# Designing an antibody against a PDZ domain

The binder covers a patch made of one helix and the loops around it, on a PDZ domain-containing protein from Clupeocephala.

Target: MSKVIQKKNHWTTKVNECAVLKDARGDLNVQLLGGAENGEFAYIGQVNDGVVVYKNGKLTEGALILEVENLPISGLPLYDVQTVIKNCSGPIRLRTVRQGKR

Starting antibody Fv: VH: QVQLVQSGGGVVQPRRSLRLSCAASGFTLRKDFIHWVRQAPGKGLEWVAVILGSSDRTYYADSVKGRFTVSRDNSKNTLYLQMNSLRAEDTSVYYCARLELLSTPPGGERAALVTWGQGTLVTVSS VL: QPVLTQPPSASGSPGQRVTISCSGSSSDFEYTDMNWYQQLPGTAPKLLIYSNNNRPSGVPDRFSGSKSGTSASLAISGLQSEDEAVYYCAASGGIGRNGVVFGGGTKLTVL

Structure prediction before any mutation:
Amino acid sequence: MSKVIQKKNHWTTKVNECAVLKDARGDLNVQLLGGAENGEFAYIGQVNDGVVVYKNGKLTEGALILEVENLPISGLPLYDVQTVIKNCSGPIRLRTVRQGKR
Amino acid sequence: QVQLVQSGGGVVQPRRSLRLSCAASGFTLRKDFIHWVRQAPGKGLEWVAVILGSSDRTYYADSVKGRFTVSRDNSKNTLYLQMNSLRAEDTSVYYCARLELLSTPPGGERAALVTWGQGTLVTVSS
Amino acid sequence: QPVLTQPPSASGSPGQRVTISCSGSSSDFEYTDMNWYQQLPGTAPKLLIYSNNNRPSGVPDRFSGSKSGTSASLAISGLQSEDEAVYYCAASGGIGRNGVVFGGGTKLTVL
């Protein structure tokens, strides 16, 4: 008879990495929200799953954006984050972290 | 008319410092991304640094990180490249260049370096 | 370190068509916009082509760009003596570690 081992789980913030492709119009089809002008870190809003094209990985709605193309963007205004993305032209590598569970 | 007018170059000994200026004319710098690009004599173009719009966040090439600092003085509508601990390999013409949005068919915009300063020569010589 | 490779030189006679190639070392260049800059002797670079095949205002239509996979090409038709310059391809893949990646440049001589 095997013993069920009950393991305490800590909530840990895991960094998620993905690469998203721009469409022909230059859009990622991912909503960006927050930013320093709103007293927030930039985060992922609506992801249009039927349209978004990933090279690898996946985005999660509500995740905080830590880096765009290895550039730390935490604490930036949303305008600057969007402009960094507009300056990128290959697969857009995003490092994100899920916000804590409530 | 939109221009970036550069100044502050010259001949300097190794391990010394120099500050370059990039003054905007015909537009204000407050929200623009400005890049620094250099070109060693007889060589190609090399990206050096960028300063982001209103945040003043800066990013640097590995070759200059820790030695070069970009800053903006909005009251003078001028950018500065502070170059410390200069080395012979830093000898180059230094350009500032403005990131601008250009229309693409069928719609949308793509950023490119459109307005360039005239260049400033820095010679690091012992 | 991603690299864009160009032939160091190219040449043509007035009226002819010249192409300048630009090859990317990384598969990431497959999805990367390619810009082209013209640098006349003693001057700053000038944007010639952006987003692979678009001309900014004021650039004649005899300049054209194309991109297939990790390779891009600049074509100059109706070659003129004023076209003698160095031509750079450039990719804007990420502002951070790699910044703006420039090709090594191609010196075009008009014969």

H: and L: mark heavy- and light-chain residues, numbered sequentially along each chain; unprefixed residues belong to the target. All structures and binding effects are model predictions, and experiments might disagree. Each trial is compared with the parent, the best design so far, which stays unless a variant improves on it.

Trial 1. Problem: L:Asp33 in CDR-L1 rests against Ser89 and hydrogen-bonds to it through its backbone. Would L:Asp33Ile help or hurt predicted binding? Solution: Hurt, badly. The model cannot place the variant with confidence, so there are no contacts to explain the loss. Isoleucine's branching close to the backbone may suit this spot poorly.

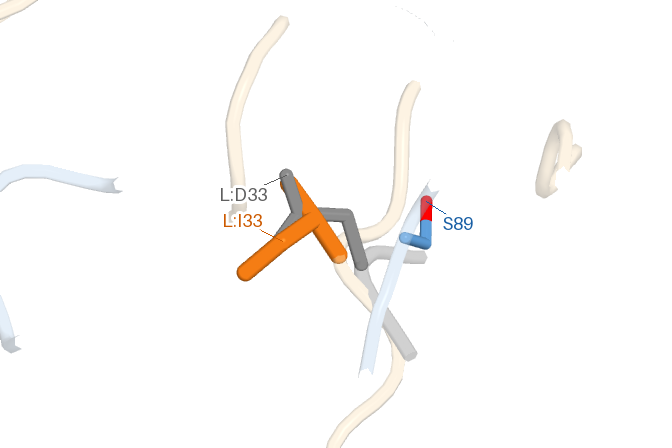
L:Asp33Ile beside Ser89, with the old side chain gray, the new one orange and the target blue. In every panel, a dashed line is a polar contact in that particular model; the description keeps to bonds found in a majority of the models.

Trial 2. Problem: L:Ser92 in CDR-L3 only grazes Asn87, Cys88 and Ser89. What is the predicted effect of L:Ser92Ile? Solution: Neutral. The new residue hydrogen-bonds to Ser89 through its backbone, but its nonpolar side chain apparently offers little to this polar patch.

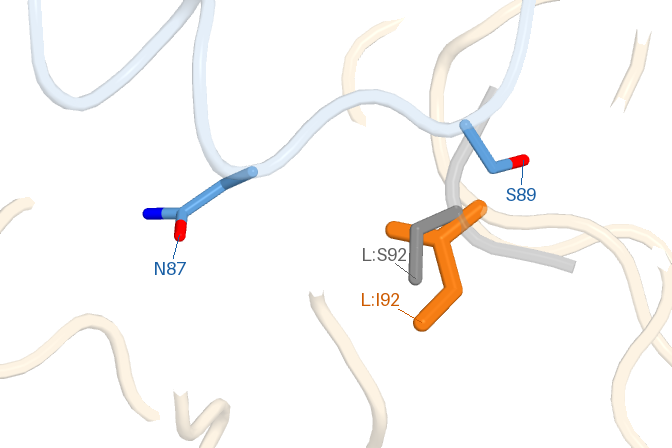
L:Ser92Ile near Asn87 and Ser89.

Trial 3. Problem: H:Gly53 in CDR-H2 brushes Asp80, and L:Ser92 still grazes Asn87 through Ser89. Is H:Gly53Pro with L:Ser92Gln predicted to be beneficial, detrimental or neutral? Solution: Beneficial, and both carry forward. The proline lightly meets Thr83, the glutamine's backbone bonds to Ser89, and H:Phe33 gains contact with Asn87. Proline may stiffen its loop, though neither substitution can take sole credit.

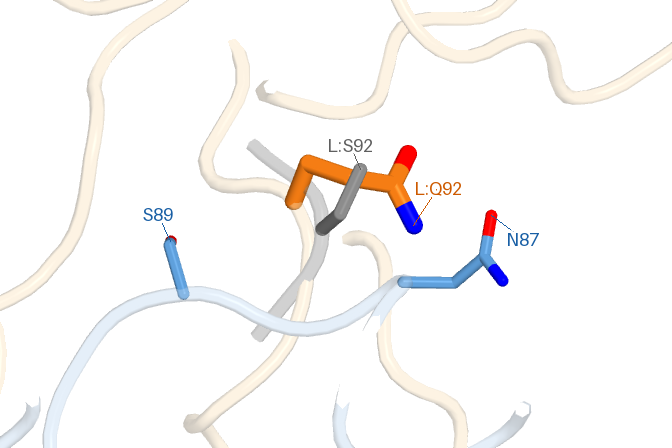
L:Ser92Gln near Asn87 and Ser89.

Trial 4. Problem: L:Thr32 in CDR-L1 hardly reaches Ser89, Gly90 and Pro91. Should L:Thr32Tyr help or hurt modelled binding? Solution: Help, and it joins the parent. The tyrosine lies against Cys88, Gly90 and Pro91, while H:His35, L:Gln92 and L:Asn98 gain hydrogen bonds to Asn87. A broad ring probably covers loop surface that threonine is too short to reach.

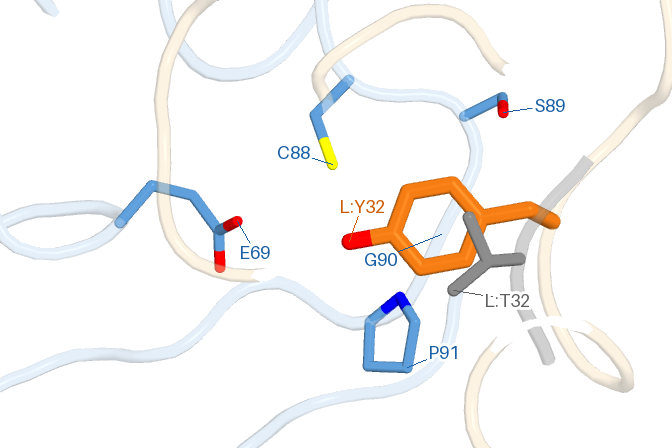
L:Thr32Tyr with Glu69 and the Cys88–Pro91 loop.

Trial 5. Problem: H:Ala111 in CDR-H3 skims Lys86 and Asn87, L:Gln92 bonds to Asn87 and Ser89, and L:Gly93 shares a backbone bond with Asn87. What effect is expected from H:Ala111Leu, L:Gln92Ser and L:Gly93Leu together? Solution: Strongly negative. H:Leu111 reaches Lys86 and L:Ser92 keeps bonds to both partners, but L:Leu93 and L:Asn98 lose their bonds to Asn87. Added bulk may disturb the fit around that asparagine.

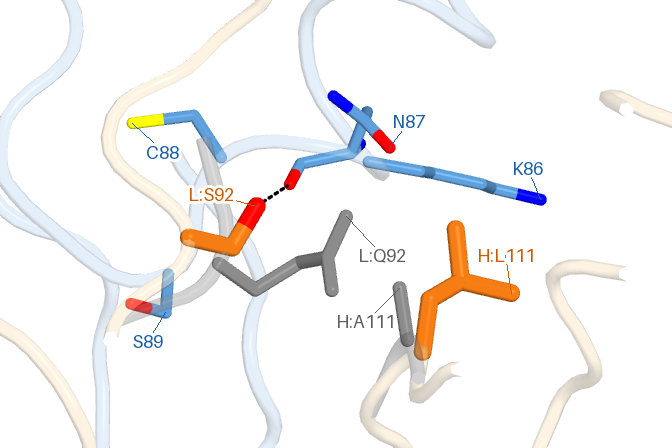
L:Gln92Ser and H:Ala111Leu beside Lys86 through Ser89.

Trial 6. Problem: H:Ala111 has only slight contact with Lys86 and Asn87. Which label fits the prediction for H:Ala111Val: beneficial, detrimental or neutral? Solution: Detrimental. Valine presses against Asn87, while L:Asn98 loses contact with Leu71. With leucine also appearing in a poorer variant, the position seems to have little spare room.

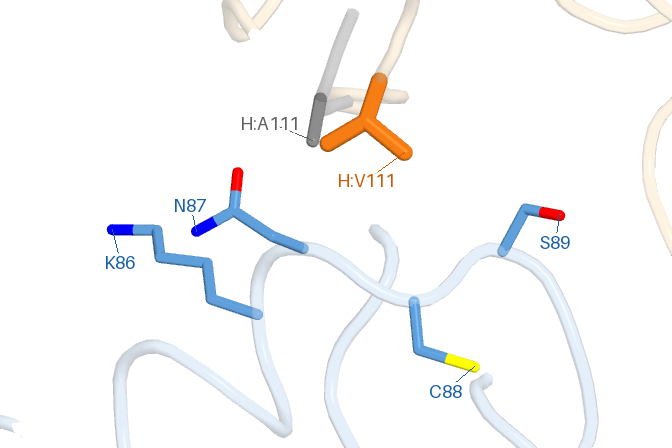
H:Ala111Val beside Lys86 through Ser89.

Trial 7. Problem: L:Tyr32 covers Cys88, Gly90 and Pro91. Would L:Tyr32Lys help or hurt the computed interaction? Solution: Hurt. Lysine forms a salt bridge with Glu69 and bonds to the Gly90 backbone, but gives up Cys88 and Pro91. An exposed charge pair probably cannot repay the loss of the ring's surface.

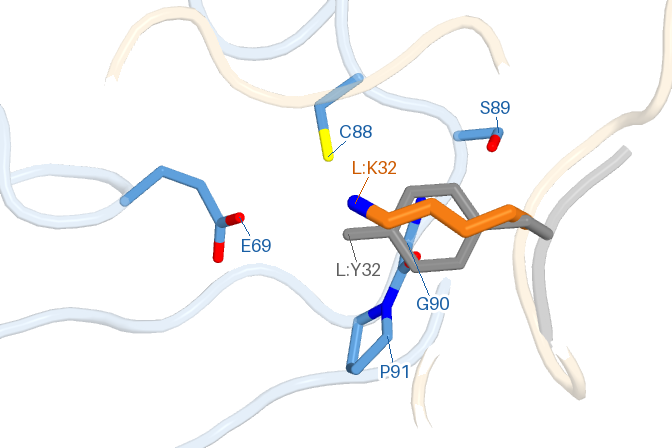
L:Tyr32Lys with Glu69 and the Cys88–Pro91 loop.

Trial 8. Problem: H:His35 bonds to Asn87, H:Leu52 sits against Asp80 and Val84, and H:Tyr59 touches Leu71 and bonds to the Pro72 backbone. What is the predicted effect of H:His35Arg, H:Leu52Glu and H:Tyr59Leu? Solution: Strongly negative. H:Arg35 and H:Leu59 hold no lasting contact, and H:Glu52 only brushes Leu71 and Val84. Placing an acid near Asp80 and nonpolar side chains may be costly, but blame cannot be apportioned.

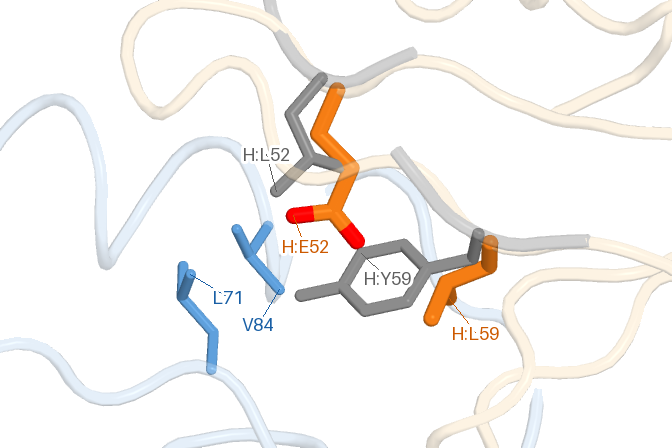
H:Leu52Glu and H:Tyr59Leu near Leu71 and Val84, with the old binder laid onto the new pose.

Trial 9. Problem: H:Leu101 in CDR-H3 leans on Lys86, and L:Gly93 bonds to the Asn87 backbone. Is H:Leu101Glu with L:Gly93Leu expected to be beneficial, detrimental or neutral? Solution: Neutral. The glutamate touches Lys86 without forming a salt bridge, and L:Leu93 loses the backbone bond. New contacts with Leu71 and Leu76 may offset the losses.

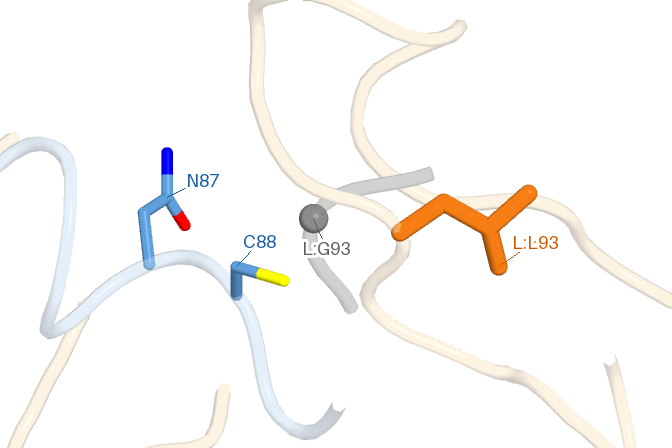
L:Gly93Leu beside Asn87 and Cys88.

Trial 10. Problem: H:Leu52 contacts Asp80 and Val84, H:Leu101 contacts Lys86, and L:Tyr31 lies across Leu21, Lys55 and Pro91. Would H:Leu52Lys, H:Leu101Lys and L:Tyr31Met help or hurt predicted binding? Solution: Hurt, severely. No reliable pose emerges, leaving the cause open. General chemistry suggests repulsion between H:Lys101 and Lys86, along with the cost of losing a leucine and an aromatic ring elsewhere.

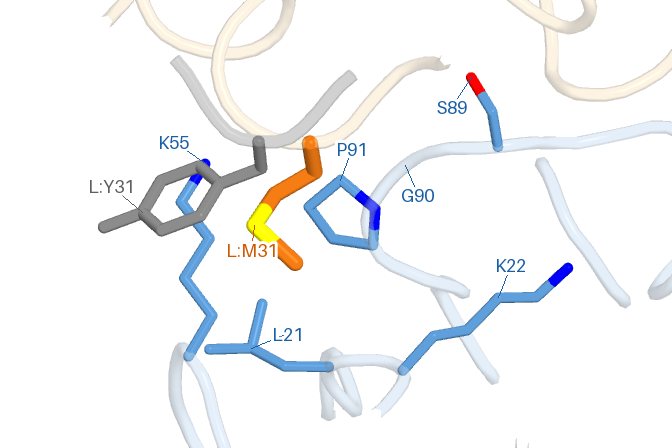
L:Tyr31Met near Leu21, Lys55 and Pro91, with the variant laid onto the earlier design's pose.

Trial 11. Problem: H:Pro53 rests on Tyr79 and Thr83, H:Ser55 bonds twice to Asp80, and H:Arg110 bonds to the Ala24 backbone. What effect does the model give H:Pro53Gly, H:Ser55Ala and H:Arg110Asp? Solution: Strongly negative. All three positions retain only glancing contacts, and H:Lys31 loses its bond to Tyr79. The heavy chain's hold on the helix appears to loosen, despite a new salt bridge from H:Glu109 to Lys86.

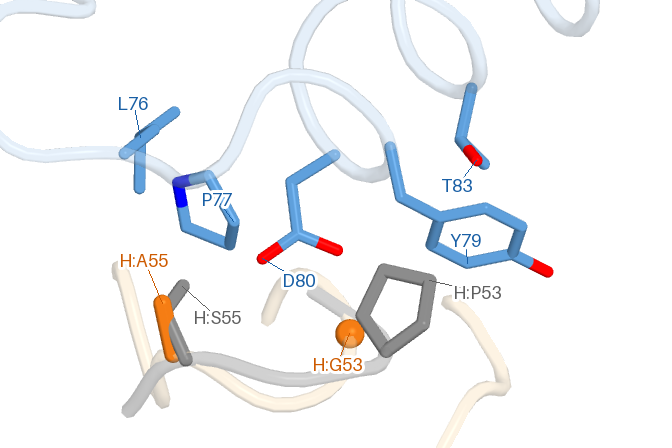
H:Ser55Ala and H:Pro53Gly near Leu76, Tyr79, Asp80 and Thr83.

Trial 12. Problem: L:Tyr32 covers Cys88, Gly90 and Pro91, while L:Gln92 bonds to Asn87 and Ser89. Is L:Tyr32Leu with L:Gln92Arg computed to be beneficial, detrimental or neutral? Solution: Highly detrimental. Leucine just grazes Ser89 and Gly90. Arginine still bonds to Ser89 and the Asn87 backbone, but H:His35 loses Asn87. The result fits a preference for the ring, although the arginine may contribute too.

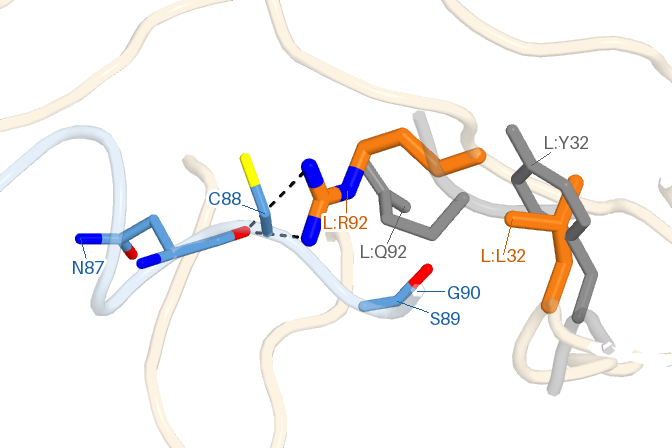
L:Gln92Arg and L:Tyr32Leu beside Asn87 through Gly90, with the old binder laid onto the new pose.

Trial 13. Problem: H:Ser55 bonds to Asp80, H:Leu99 touches Asn87, and H:Leu101 touches Lys86. Are H:Ser55Gly, H:Leu99Val and H:Leu101Phe predicted to help or hurt? Solution: Neither, really. Glycine lets go of Asp80, valine scarcely reaches Asn87, and phenylalanine keeps the Lys86 contact. A salt bridge from H:Glu109 to Lys86 may compensate. The H:Ser55 bonds seem dispensable in this combination.

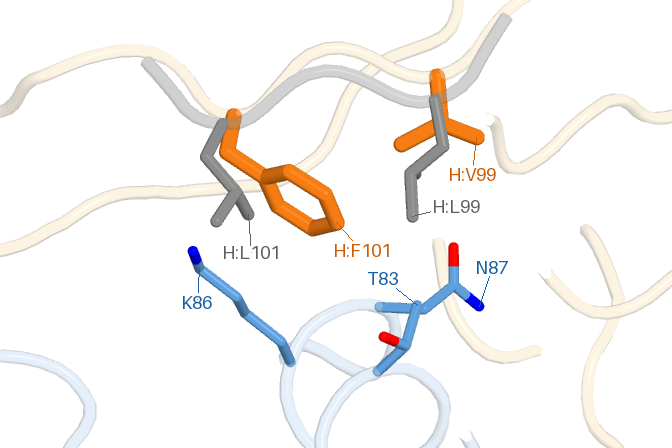
H:Leu101Phe and H:Leu99Val near Thr83, Lys86 and Asn87.

Trial 14. Problem: H:Pro106 in CDR-H3 has no stable target contact, and L:Gly93 bonds to the Asn87 backbone. What is the expected effect of H:Pro106Gly with L:Gly93Leu? Solution: Negative. H:Gly106 stays clear of the target. L:Leu93 manages a bond to Asn87, but light-chain contacts with Asn70, Leu71 and Cys88 disappear. Leucine may shift CDR-L3, or glycine may leave CDR-H3 too flexible.

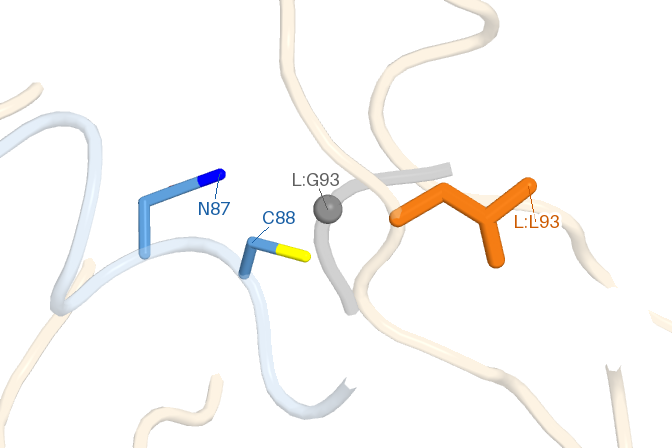
L:Gly93Leu next to Asn87 and Cys88.

Trial 15. Problem: H:Leu99 in CDR-H3 sits against Asn87. Is H:Leu99Phe predicted to be beneficial, detrimental or neutral? Solution: Neutral. The ring reaches Lys86 as well, and L:Ile95 gains Leu71 and Val84, but L:Asn98 loses Leu71 and Asn87. The larger side chain seems simply to trade one set of contacts for another.

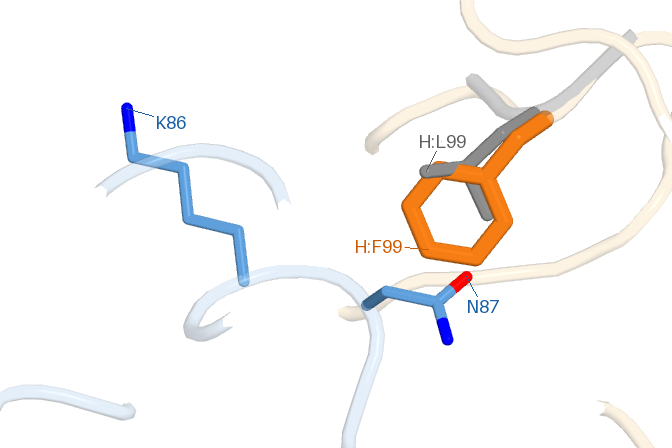
H:Leu99Phe beside Lys86 and Asn87.

Trial 16. Problem: H:Leu101 leans on Lys86, while H:Asp32 and L:Ile95 make no steady contact. Would H:Asp32Glu, H:Leu101Glu and L:Ile95Leu help or hurt modelled binding? Solution: Help, and all three carry forward. H:Glu101 keeps its contact with Lys86 and adds a salt bridge, while L:Asn98 swaps a bond to Asn87 for one to the Glu69 backbone. The other two still have no steady contact. Charge pairing is a plausible cause, but it is not isolated, and the same glutamate brought no net gain in trial 9.

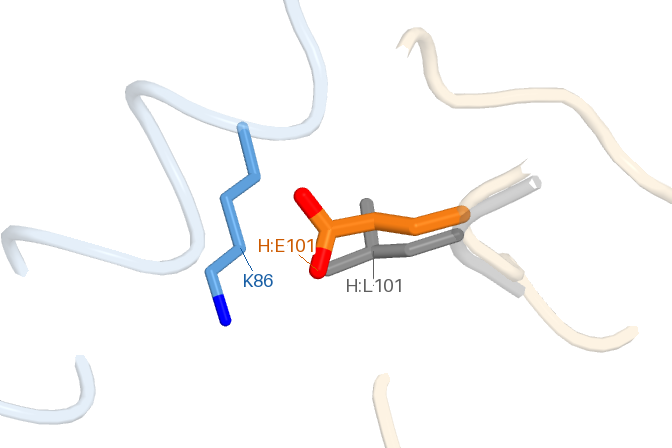
H:Leu101Glu beside Lys86.

Trial 17. Problem: H:Pro53 rests on Tyr79, Asp80 and Thr83, L:Tyr31 spans Leu21, Lys55 and Pro91, and L:Gly99 brushes Asn87. What effect is predicted for H:Pro53Ile, L:Tyr31Ala and L:Gly99Glu? Solution: Strongly negative. Isoleucine and glutamate find no lasting partner, and alanine loses Lys55. Neighboring hydrogen bonds to Tyr79, Asp80 and Asn87 also vanish, suggesting a poorer fit along the whole helix.

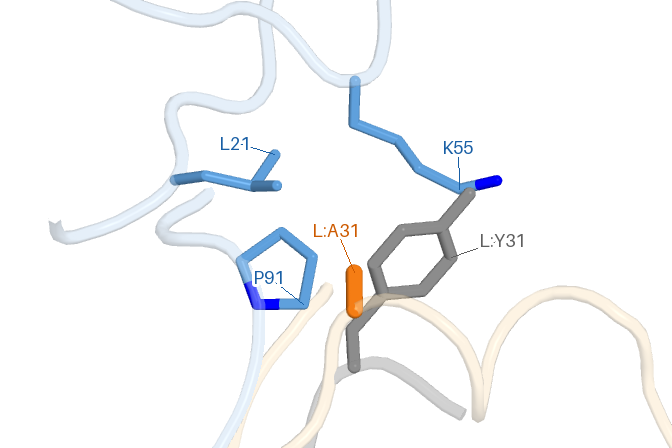
L:Tyr31Ala near Leu21, Lys55 and Pro91.

Trial 18. Problem: H:Tyr59 contacts Leu71 and the Pro72 backbone, L:Asp33 holds Ser89, and L:Gly93 bonds to Asn87. Are H:Tyr59Val, L:Asp33Leu and L:Gly93Asn together computed to be beneficial, detrimental or neutral? Solution: Neutral. Valine keeps Leu71 but drops the Pro72 bond, and the other two retain backbone bonds to their partners. L:33 thus seems not to need a charge, so the loss in trial 1 may reflect isoleucine's shape or the earlier parent.

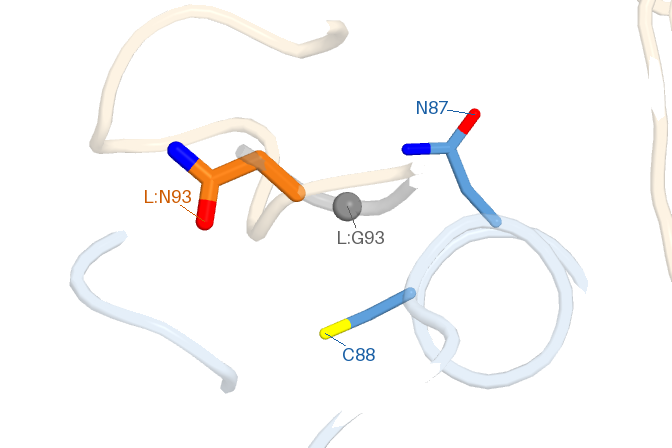
L:Gly93Asn beside Asn87 and Cys88.

The best design is the trial 16 variant, predicted to bind far better than the start, with a confidently modelled interface. It carries H:Asp32Glu, H:Gly53Pro, H:Leu101Glu, L:Thr32Tyr, L:Ser92Gln and L:Ile95Leu.

Final sequence: VH: QVQLVQSGGGVVQPRRSLRLSCAASGFTLRKEFIHWVRQAPGKGLEWVAVILPSSDRTYYADSVKGRFTVSRDNSKNTLYLQMNSLRAEDTSVYYCARLEELSTPPGGERAALVTWGQGTLVTVSS VL: QPVLTQPPSASGSPGQRVTISCSGSSSDFEYYDMNWYQQLPGTAPKLLIYSNNNRPSGVPDRFSGSKSGTSASLAISGLQSEDEAVYYCAAQGGLGRNGVVFGGGTKLTVL

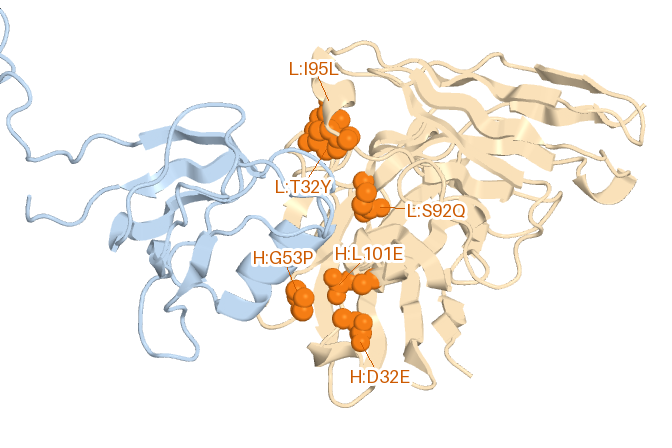
The final complex, target pale blue and binder pale orange, with side chains that differ from the start as orange spheres.

The predictions favor a binder that holds both the Tyr79–Asn87 helix and the loop after it. On the loop, the clearest preference is for a broad aromatic side chain at L:32, over Cys88, Gly90 and Pro91, with L:Tyr31 covering Leu21 and Lys55 beside it. Asn87 and Ser89 are met mainly by hydrogen bonds from H:His35, L:Gln92 and the backbones of L:33, L:93 and L:98.

Along the helix, the favored arrangement has leucine at H:52, proline at H:53, serines bonding to Asp80, and glutamate at H:101 opposite Lys86, although substitutions here were tested only in combinations. H:59 and H:99 tolerate some variation in nonpolar side chains.

The predictions argue against enlarging H:Ala111, placing isoleucine at L:33, or trading the L:Tyr32 ring for a salt bridge. Less directly, they discourage a charge at H:52, leucine at L:93, and replacing H:Pro53 or L:Tyr31.